Q: Which surface of the target, a ferredoxin from Actinomycetes, does this minibinder cover?

Target: MSRLQLMVDQDKCCGFGNCVLVAPGLFDLDDDRHLAYALEPEIGPGARGAVDRAMDGCPTDAISLAP

Starting binder: QKLKFFKGSSEEFRKKLRVNAKKAIKLLQEEIELVRDDGGPDEVAQKLISLYEELLKEFDDGPDPEEIWDKIQESNKKRNKYLKIFIKLFLKAQ

Co-folded model of the target and the binder:
């Protein structure tokens, strides 16, 4: 079973904060730039639901999940 | 410049931003109901909701995408502080 790679494209991220609201254990916002970043770049299947919800709520589609 | 990744019209970009601001507001409203009001998390969540609502007003017809982006960044400076406070309070409540 492959681990999934969680990434935030900071060139796309507008800092809306939806991902942190939905999944505060997976994402944080940088205090200076206000851009999202993944707290844990590798995630297991149990976190998939939260990641999907964060991706759905991202207005600039900056969040990606890759095998 | 920062919007090169977005290939739709300004109107489509504003619509997408509006939809996602409404999702954030809805999530915060749901969190208030779950956290039972004792003054802390509810006050911070209400402030966050008001900041997202201000953004919704800025997404109205007129501004070009670069101007909208700047307004989002101005809001981020205020909102990020409250968002981090809310997350700390929300995590303690769980």
């Amino acid at each position: 079973m492959s681990r999934l790679q969680l990434m935030v494209d900071q060139d796309k991220c507008c800092g809306f904060g939806n991902c942190v609201l939905v999944a505060p254990g997976l994402f944080d916002l940088d205090d200076d730039r206000h851009l999202a970043y993944a707290l844990e770049p590798e995630i297991g299947p149990g976190a998939r639901g939260a990641v999907d919800r964060a991706m759905d709520g991202c207005p600039t589609d900056a969040i990606s999940l890759a095998p | 410049q920062k919007l090169k990744f977005f290939k739709g019209s300004s109107e489509e970009f504003r619509k997408k931003l509006r939809v996602n601001a409404k999702k954030a507001i809805k999530l915060l409203q749901e969190e208030i109901e779950l956290v039972r009001d004792d003054g802390g998390p509810d006050e911070v969540a209400q402030k966050l909701i008001s900041l997202y609502e201000e953004l919704l007003k800025e997404f109205d017809d007129g501004p070009d995408p670069e101007e909208i982006w700047d307004k989002i960044q101005e809001s981020n400076k205020k909102r990020n502080k409250y968002l981090k406070i809310f997350i700390k309070l929300f995590l303690k409540a769980q």

A: It covers the target's loop around C14 and F16, the helical patch at L21, and flanking stretches around L29 and P59, mainly using three helices. All structures and outcomes here are computed predictions, untested by experiment.

Q: The starting binder is the first template for mutations. What is the verdict on Y to L at position 52 with N to D at position 76?

A: Strongly detrimental, by prediction. Binder Y52 and N76 hydrogen-bond to the backbone of target F16 and C14, respectively. Neither new side chain can donate such a bond, a plausible cause, but the variant cannot be placed reliably and the two effects are inseparable.

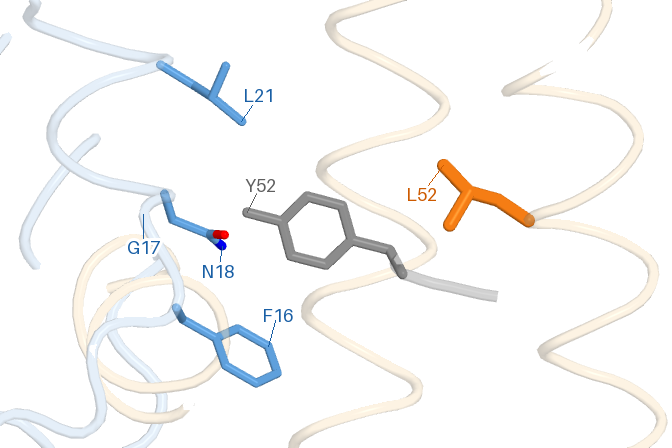
Y to L at position 52, overlaid on the template's pose, with the old side chain gray, the new orange, and target F16, G17, N18 and L21 blue. In every panel, a dashed line is a polar contact in that particular model; some don't hold up in repeat predictions, and the text doesn't count them.

Q: Does the variant with K to F at position 4 bind less or more avidly?

A: About equally, as modelled. The lysine, in a binder loop, has no lasting contact, and phenylalanine only grazes target D11.

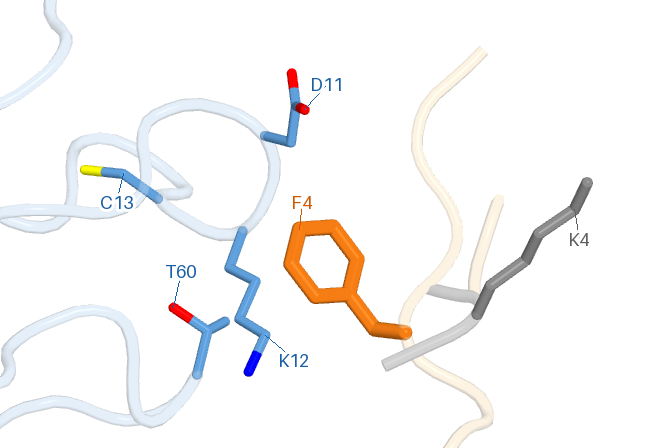
K to F at position 4 near target D11 and K12, with the template overlaid on the variant's pose.

Q: Is K to F at position 4 with L to M at position 17 bad news?

A: Neither good nor bad, in the prediction. Binder M17 keeps leucine's contact with target P59 and also reaches F16, without evident benefit. Binder F4 stays unengaged.

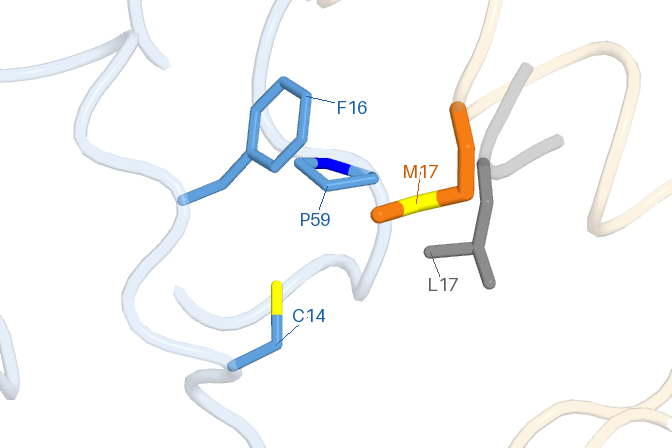
L to M at position 17, beside target C14, F16 and P59.

Q: Is K to R at position 16 worth synthesizing for tighter binding?

A: Probably not; predicted binding looks unchanged. Either positive side chain rests on target P59 and forms a salt bridge with D61.

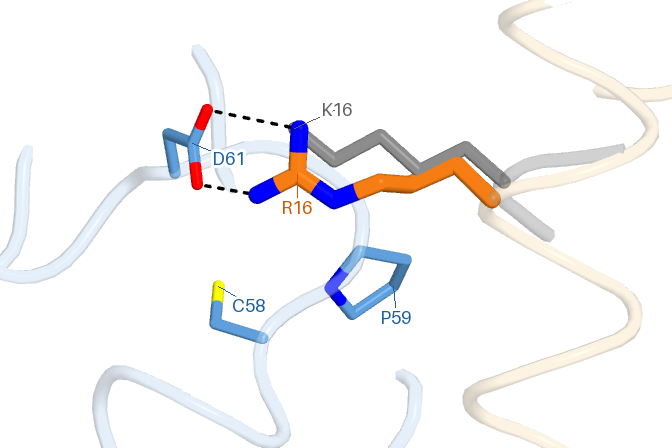
K to R at position 16, beside target P59 and D61.

Q: Would A to K at position 24 make binding weaker or stronger?

A: Weaker is the expectation. Binder A24, in the first helix, just brushes target N18 and L21. A long, charged lysine may not fit there, though the variant's placement is too uncertain to confirm that.

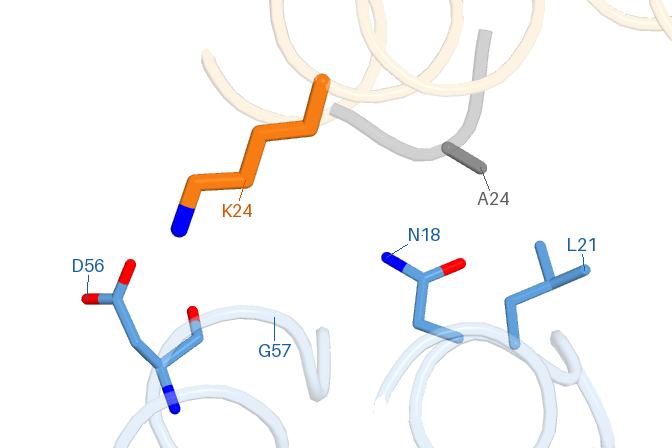
A to K at position 24, overlaid on the template's pose near target N18 and L21.

Q: Verdict on L to F at position 91?

A: Predicted neutral. The larger ring, late in the third helix, settles against target P24, which leucine only skims. Elsewhere, binder L28 loses target L21, and binder K23 loses its hydrogen bond to target D56.

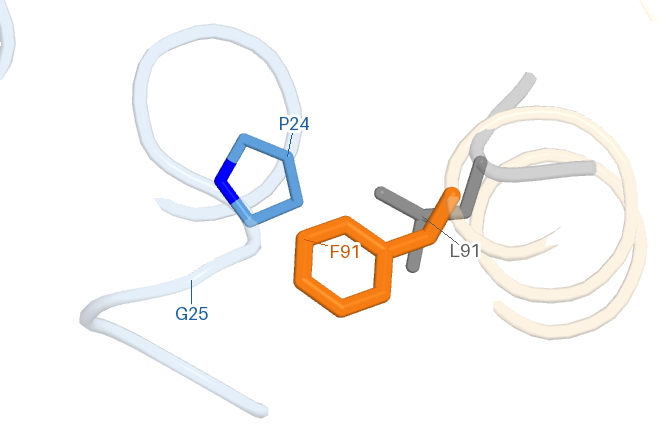
L to F at position 91, beside target P24 and G25.

Q: With Q to N at position 1 and K to F at position 4, is binding less or more avid?

A: It is computed to be much the same. Neither loop position holds the target steadily, before or after.

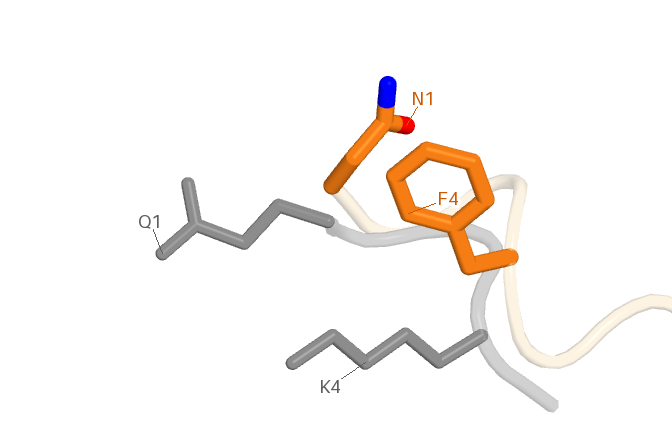
Q to N at position 1 and K to F at position 4, with no target residue close enough to draw.

Q: Is L to V at position 28 bad news?

A: No, nor good, as predicted. The shorter valine still reaches target L21. Binder L91 gains target L21 and P24 while binder I87 loses the latter, suggesting that packing is merely redistributed.

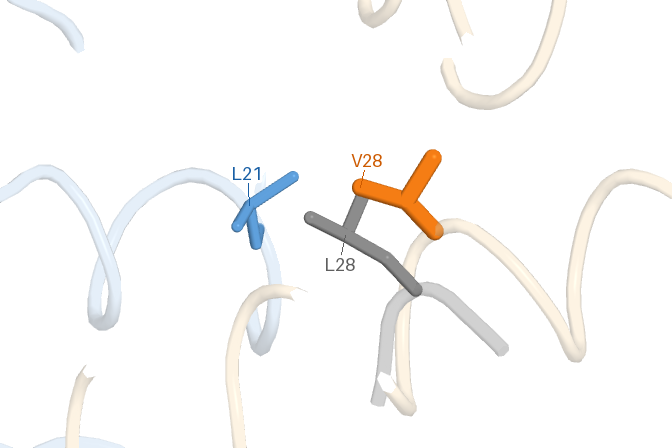
L to V at position 28, beside target L21.

Q: Is F to Y at position 5 with L to I at position 27 worth making?

A: Probably not; expected affinity is similar. The ring at position 5 keeps target K12 and trades T60 for D11. Binder I27 retains target L21 but gives up V22.

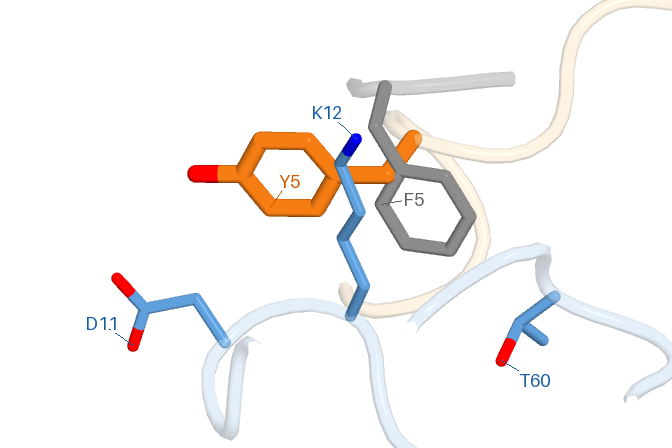
F to Y at position 5, beside target D11, K12 and T60.

Q: Weaker or stronger with L to T at position 27 and N to F at position 80?

A: Stronger, by prediction, so this becomes the template. Binder N80, in the third helix, hydrogen-bonds to target H34 and the D30 backbone. Phenylalanine forfeits those bonds but lies against target G15 and L35 as well as L29 and H34. Binder T27 keeps target L21 and loses V22. The ring's broader packing may explain the gain, though neither mutation appears alone.

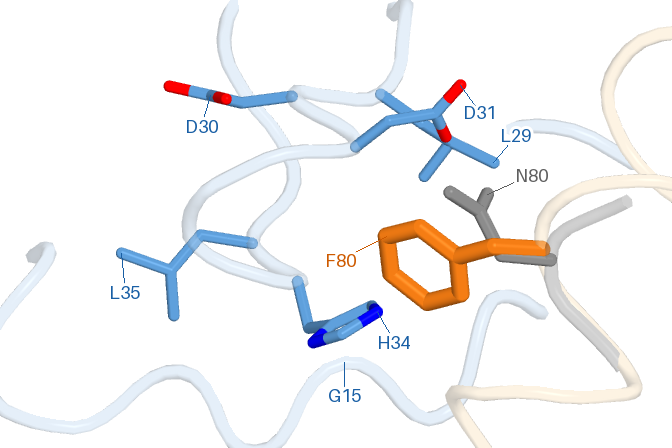
N to F at position 80, among target G15, L29, H34 and L35.

Q: Verdict on K to F at position 23?

A: Beneficial in the prediction, and it joins the template. Lysine makes a salt bridge and a hydrogen bond with target D56; phenylalanine instead covers target N18, V22 and G57. Burying that patch plausibly outweighs a charge pair that competes with water. Binder N20 also regains a backbone hydrogen bond to target N18.

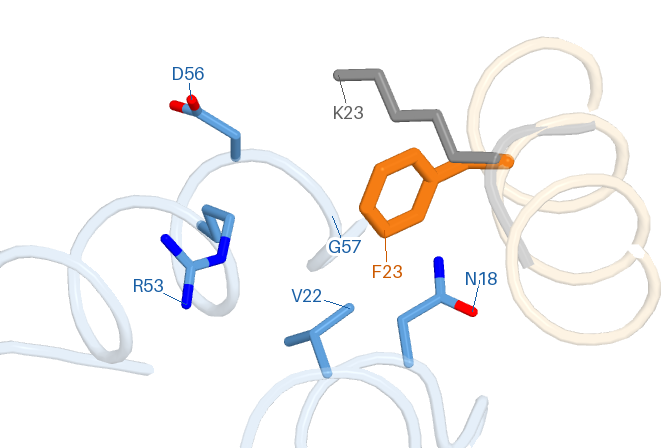
K to F at position 23, near target N18, V22, D56 and G57.

Q: On this template, does K to F at position 4 bind less or more avidly?

A: Less avidly, as modelled, although it is neutral on the starting binder. Neither side chain engages the target steadily, and binder F13 gains target T60, so the contacts don't explain the decline.

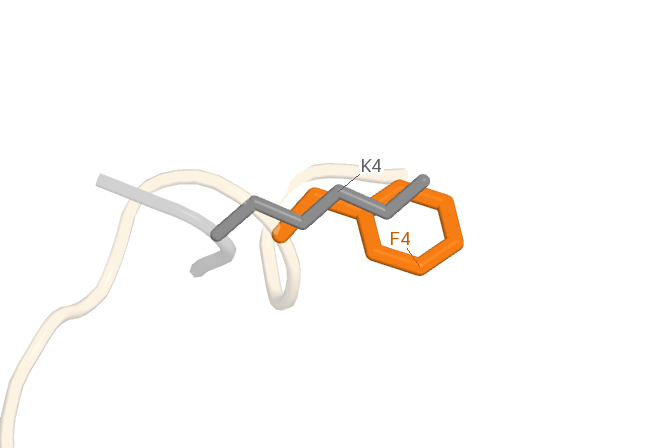
K to F at position 4, with no target residue within drawing range.

Q: Is K to F at position 4 with L to V at position 28 bad news?

A: Yes, predicted binding falls. Binder V28 only grazes target L21, where leucine sits against it, and binder F23 slips off target N18 and G57. Since the position 4 mutation hurts by itself, valine's share is unclear.

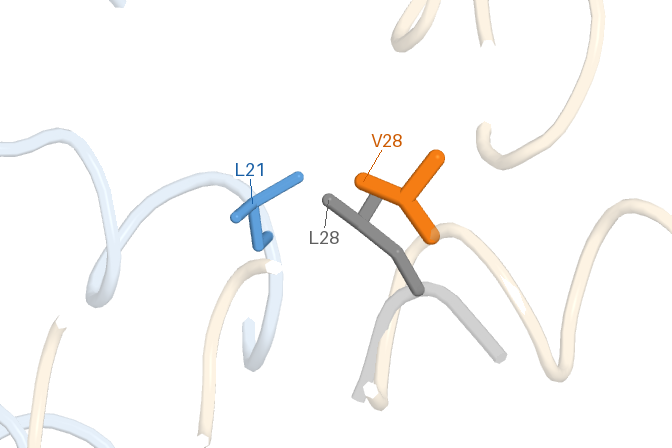
L to V at position 28, next to target L21.

Q: Is a variant worth synthesizing with N to V at position 20, L to W at 55, R to Y at 79 and K to L at 84?

A: No, it is expected to bind far worse, and no dependable bound arrangement emerges. In the template, binder N20 and L55 border target F16, binder R79 hydrogen-bonds to the target's G15 and F16 backbone, and binder K84 pairs with target D28. Crowding and lost polar bonds could both contribute.

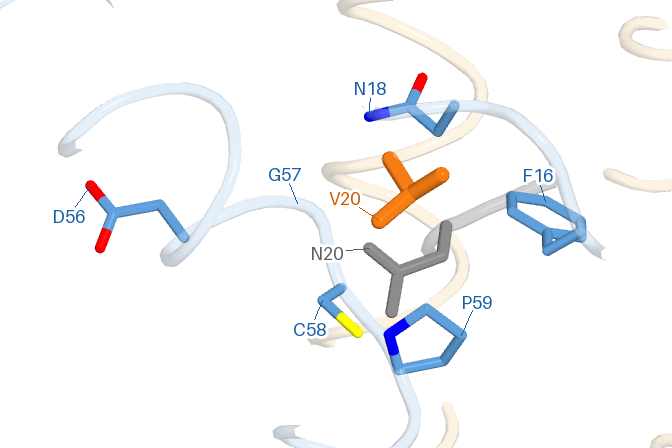
N to V at position 20, near target F16, N18 and P59.

Q: Weaker or stronger with K to E at position 16 and K to H at position 84?

A: Weaker, as computed. The lysines' salt bridges to target D61 and D28 both vanish, though binder H84 hydrogen-bonds to target D31. These acidic flanks probably prefer positive partners, but either mutation could dominate.

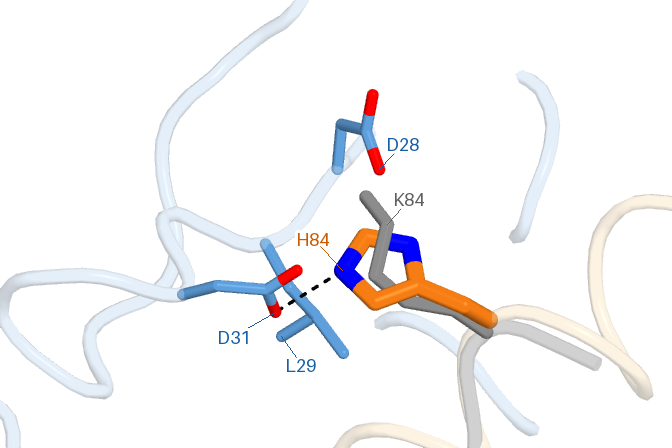
K to H at position 84, beside target D28, L29 and D31.

Q: Verdict on F to L at position 5, E to A at 31, L to M at 83 and F to M at 86?

A: Strongly detrimental, by prediction. Position 5 loses target T60, position 86 loses target L21, and position 31 loses its faint touch there. Binder M83 adds target G17, but binder F23 and R79 both shed contacts. Thinner packing around target L21 may matter, though no single mutation can be blamed.

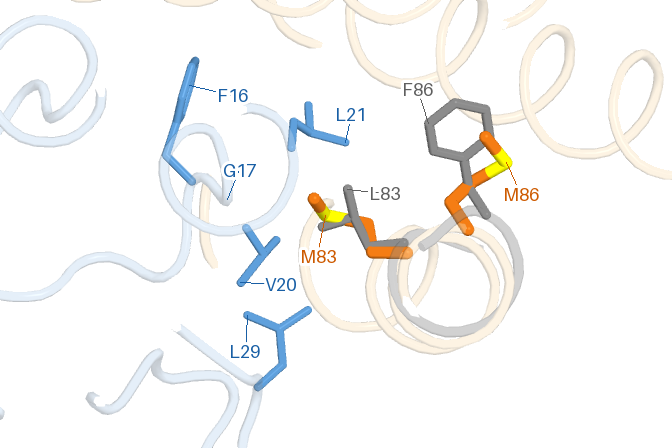
L to M at position 83 and F to M at position 86, near target G17, L21 and L29.

Q: Less or more avid with F to L at position 6, N to A at 20, I to V at 87 and L to Q at 91?

A: More avid, as predicted, and all four enter the template. Binder A20 loses target G57 but keeps F16, P59 and the bond to N18, which uses the binder's backbone and so needs no asparagine. Binder V87 keeps target V20 and P24 while losing L21. Binder Q91 still meets target P24, and position 6 stays unengaged. These contacts offer no clear reason for the gain.

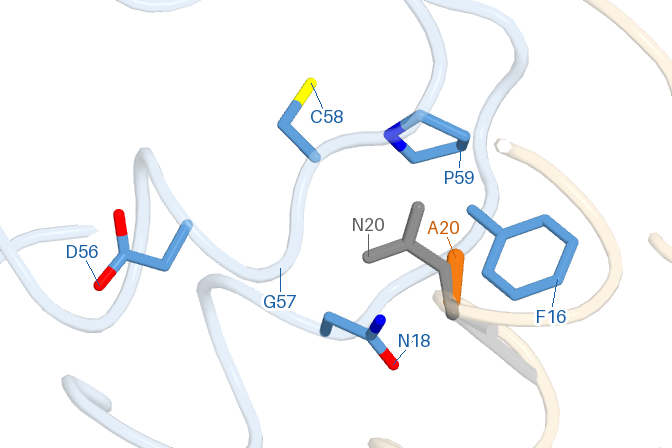
N to A at position 20, near target F16, N18, G57 and P59.

Q: Is Q to K at position 29 bad news?

A: Neither good nor bad, as modelled. This first-helix position has no stable target contact with either side chain, and the template stands.

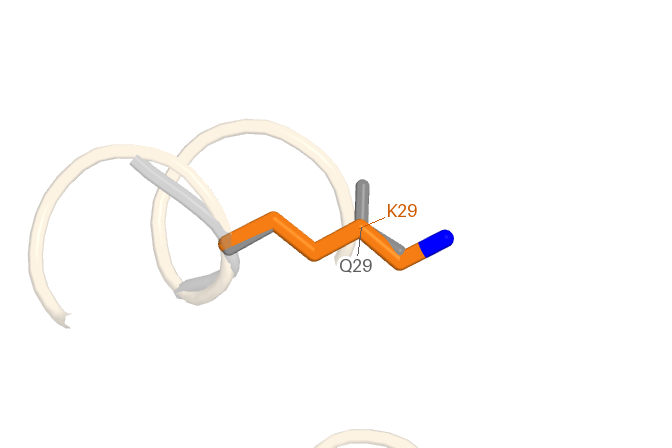
Q to K at position 29, with no target residue near enough to show.

Q: Which design is best overall?

A: The binder carrying L6, A20, F23, T27, F80, V87 and Q91, predicted to bind far better than the start: QKLKFLKGSSEEFRKKLRVAAKFAIKTLQEEIELVRDDGGPDEVAQKLISLYEELLKEFDDGPDPEEIWDKIQESNKKRFKYLKIFVKLFQKAQ

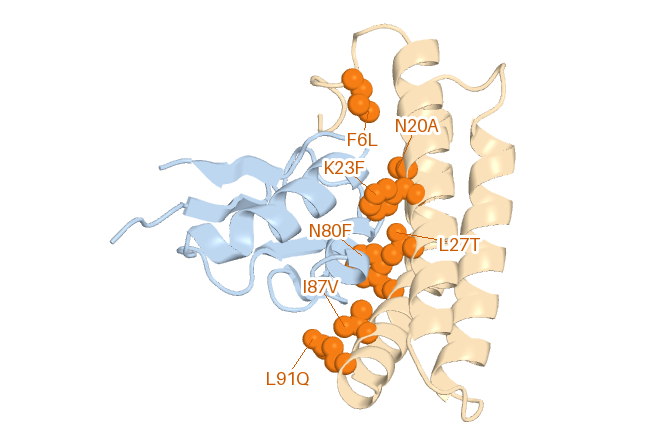
The final complex, target pale blue and binder pale orange, with side chains that differ from the start as orange spheres.

Q: What does this target want from a binder?

A: The predictions favor a hydrophobic enclosure for target F16, built from binder L17, A20, A21, Y52, L55 and F59, with hydrogen bonds from binder Y52, Q73, N76 and R79 to that loop's backbone. They favor phenylalanine at binder position 23, over target V22 and G57, and probably at position 80, against target L29 and H34. Nonpolar binder residues at 28, 83, 86 and 87 cover the target's L21 region, while positive side chains at binder positions 16 and 84 meet target D61 and D28.

They disfavor lysine at binder position 24 and, on the improved binder, phenylalanine at 4. Judging from combined mutations, they also disfavor removing the hydrogen-bond donors aimed at the target's loop, dropping both of those salt bridges, or thinning the packing around target L21.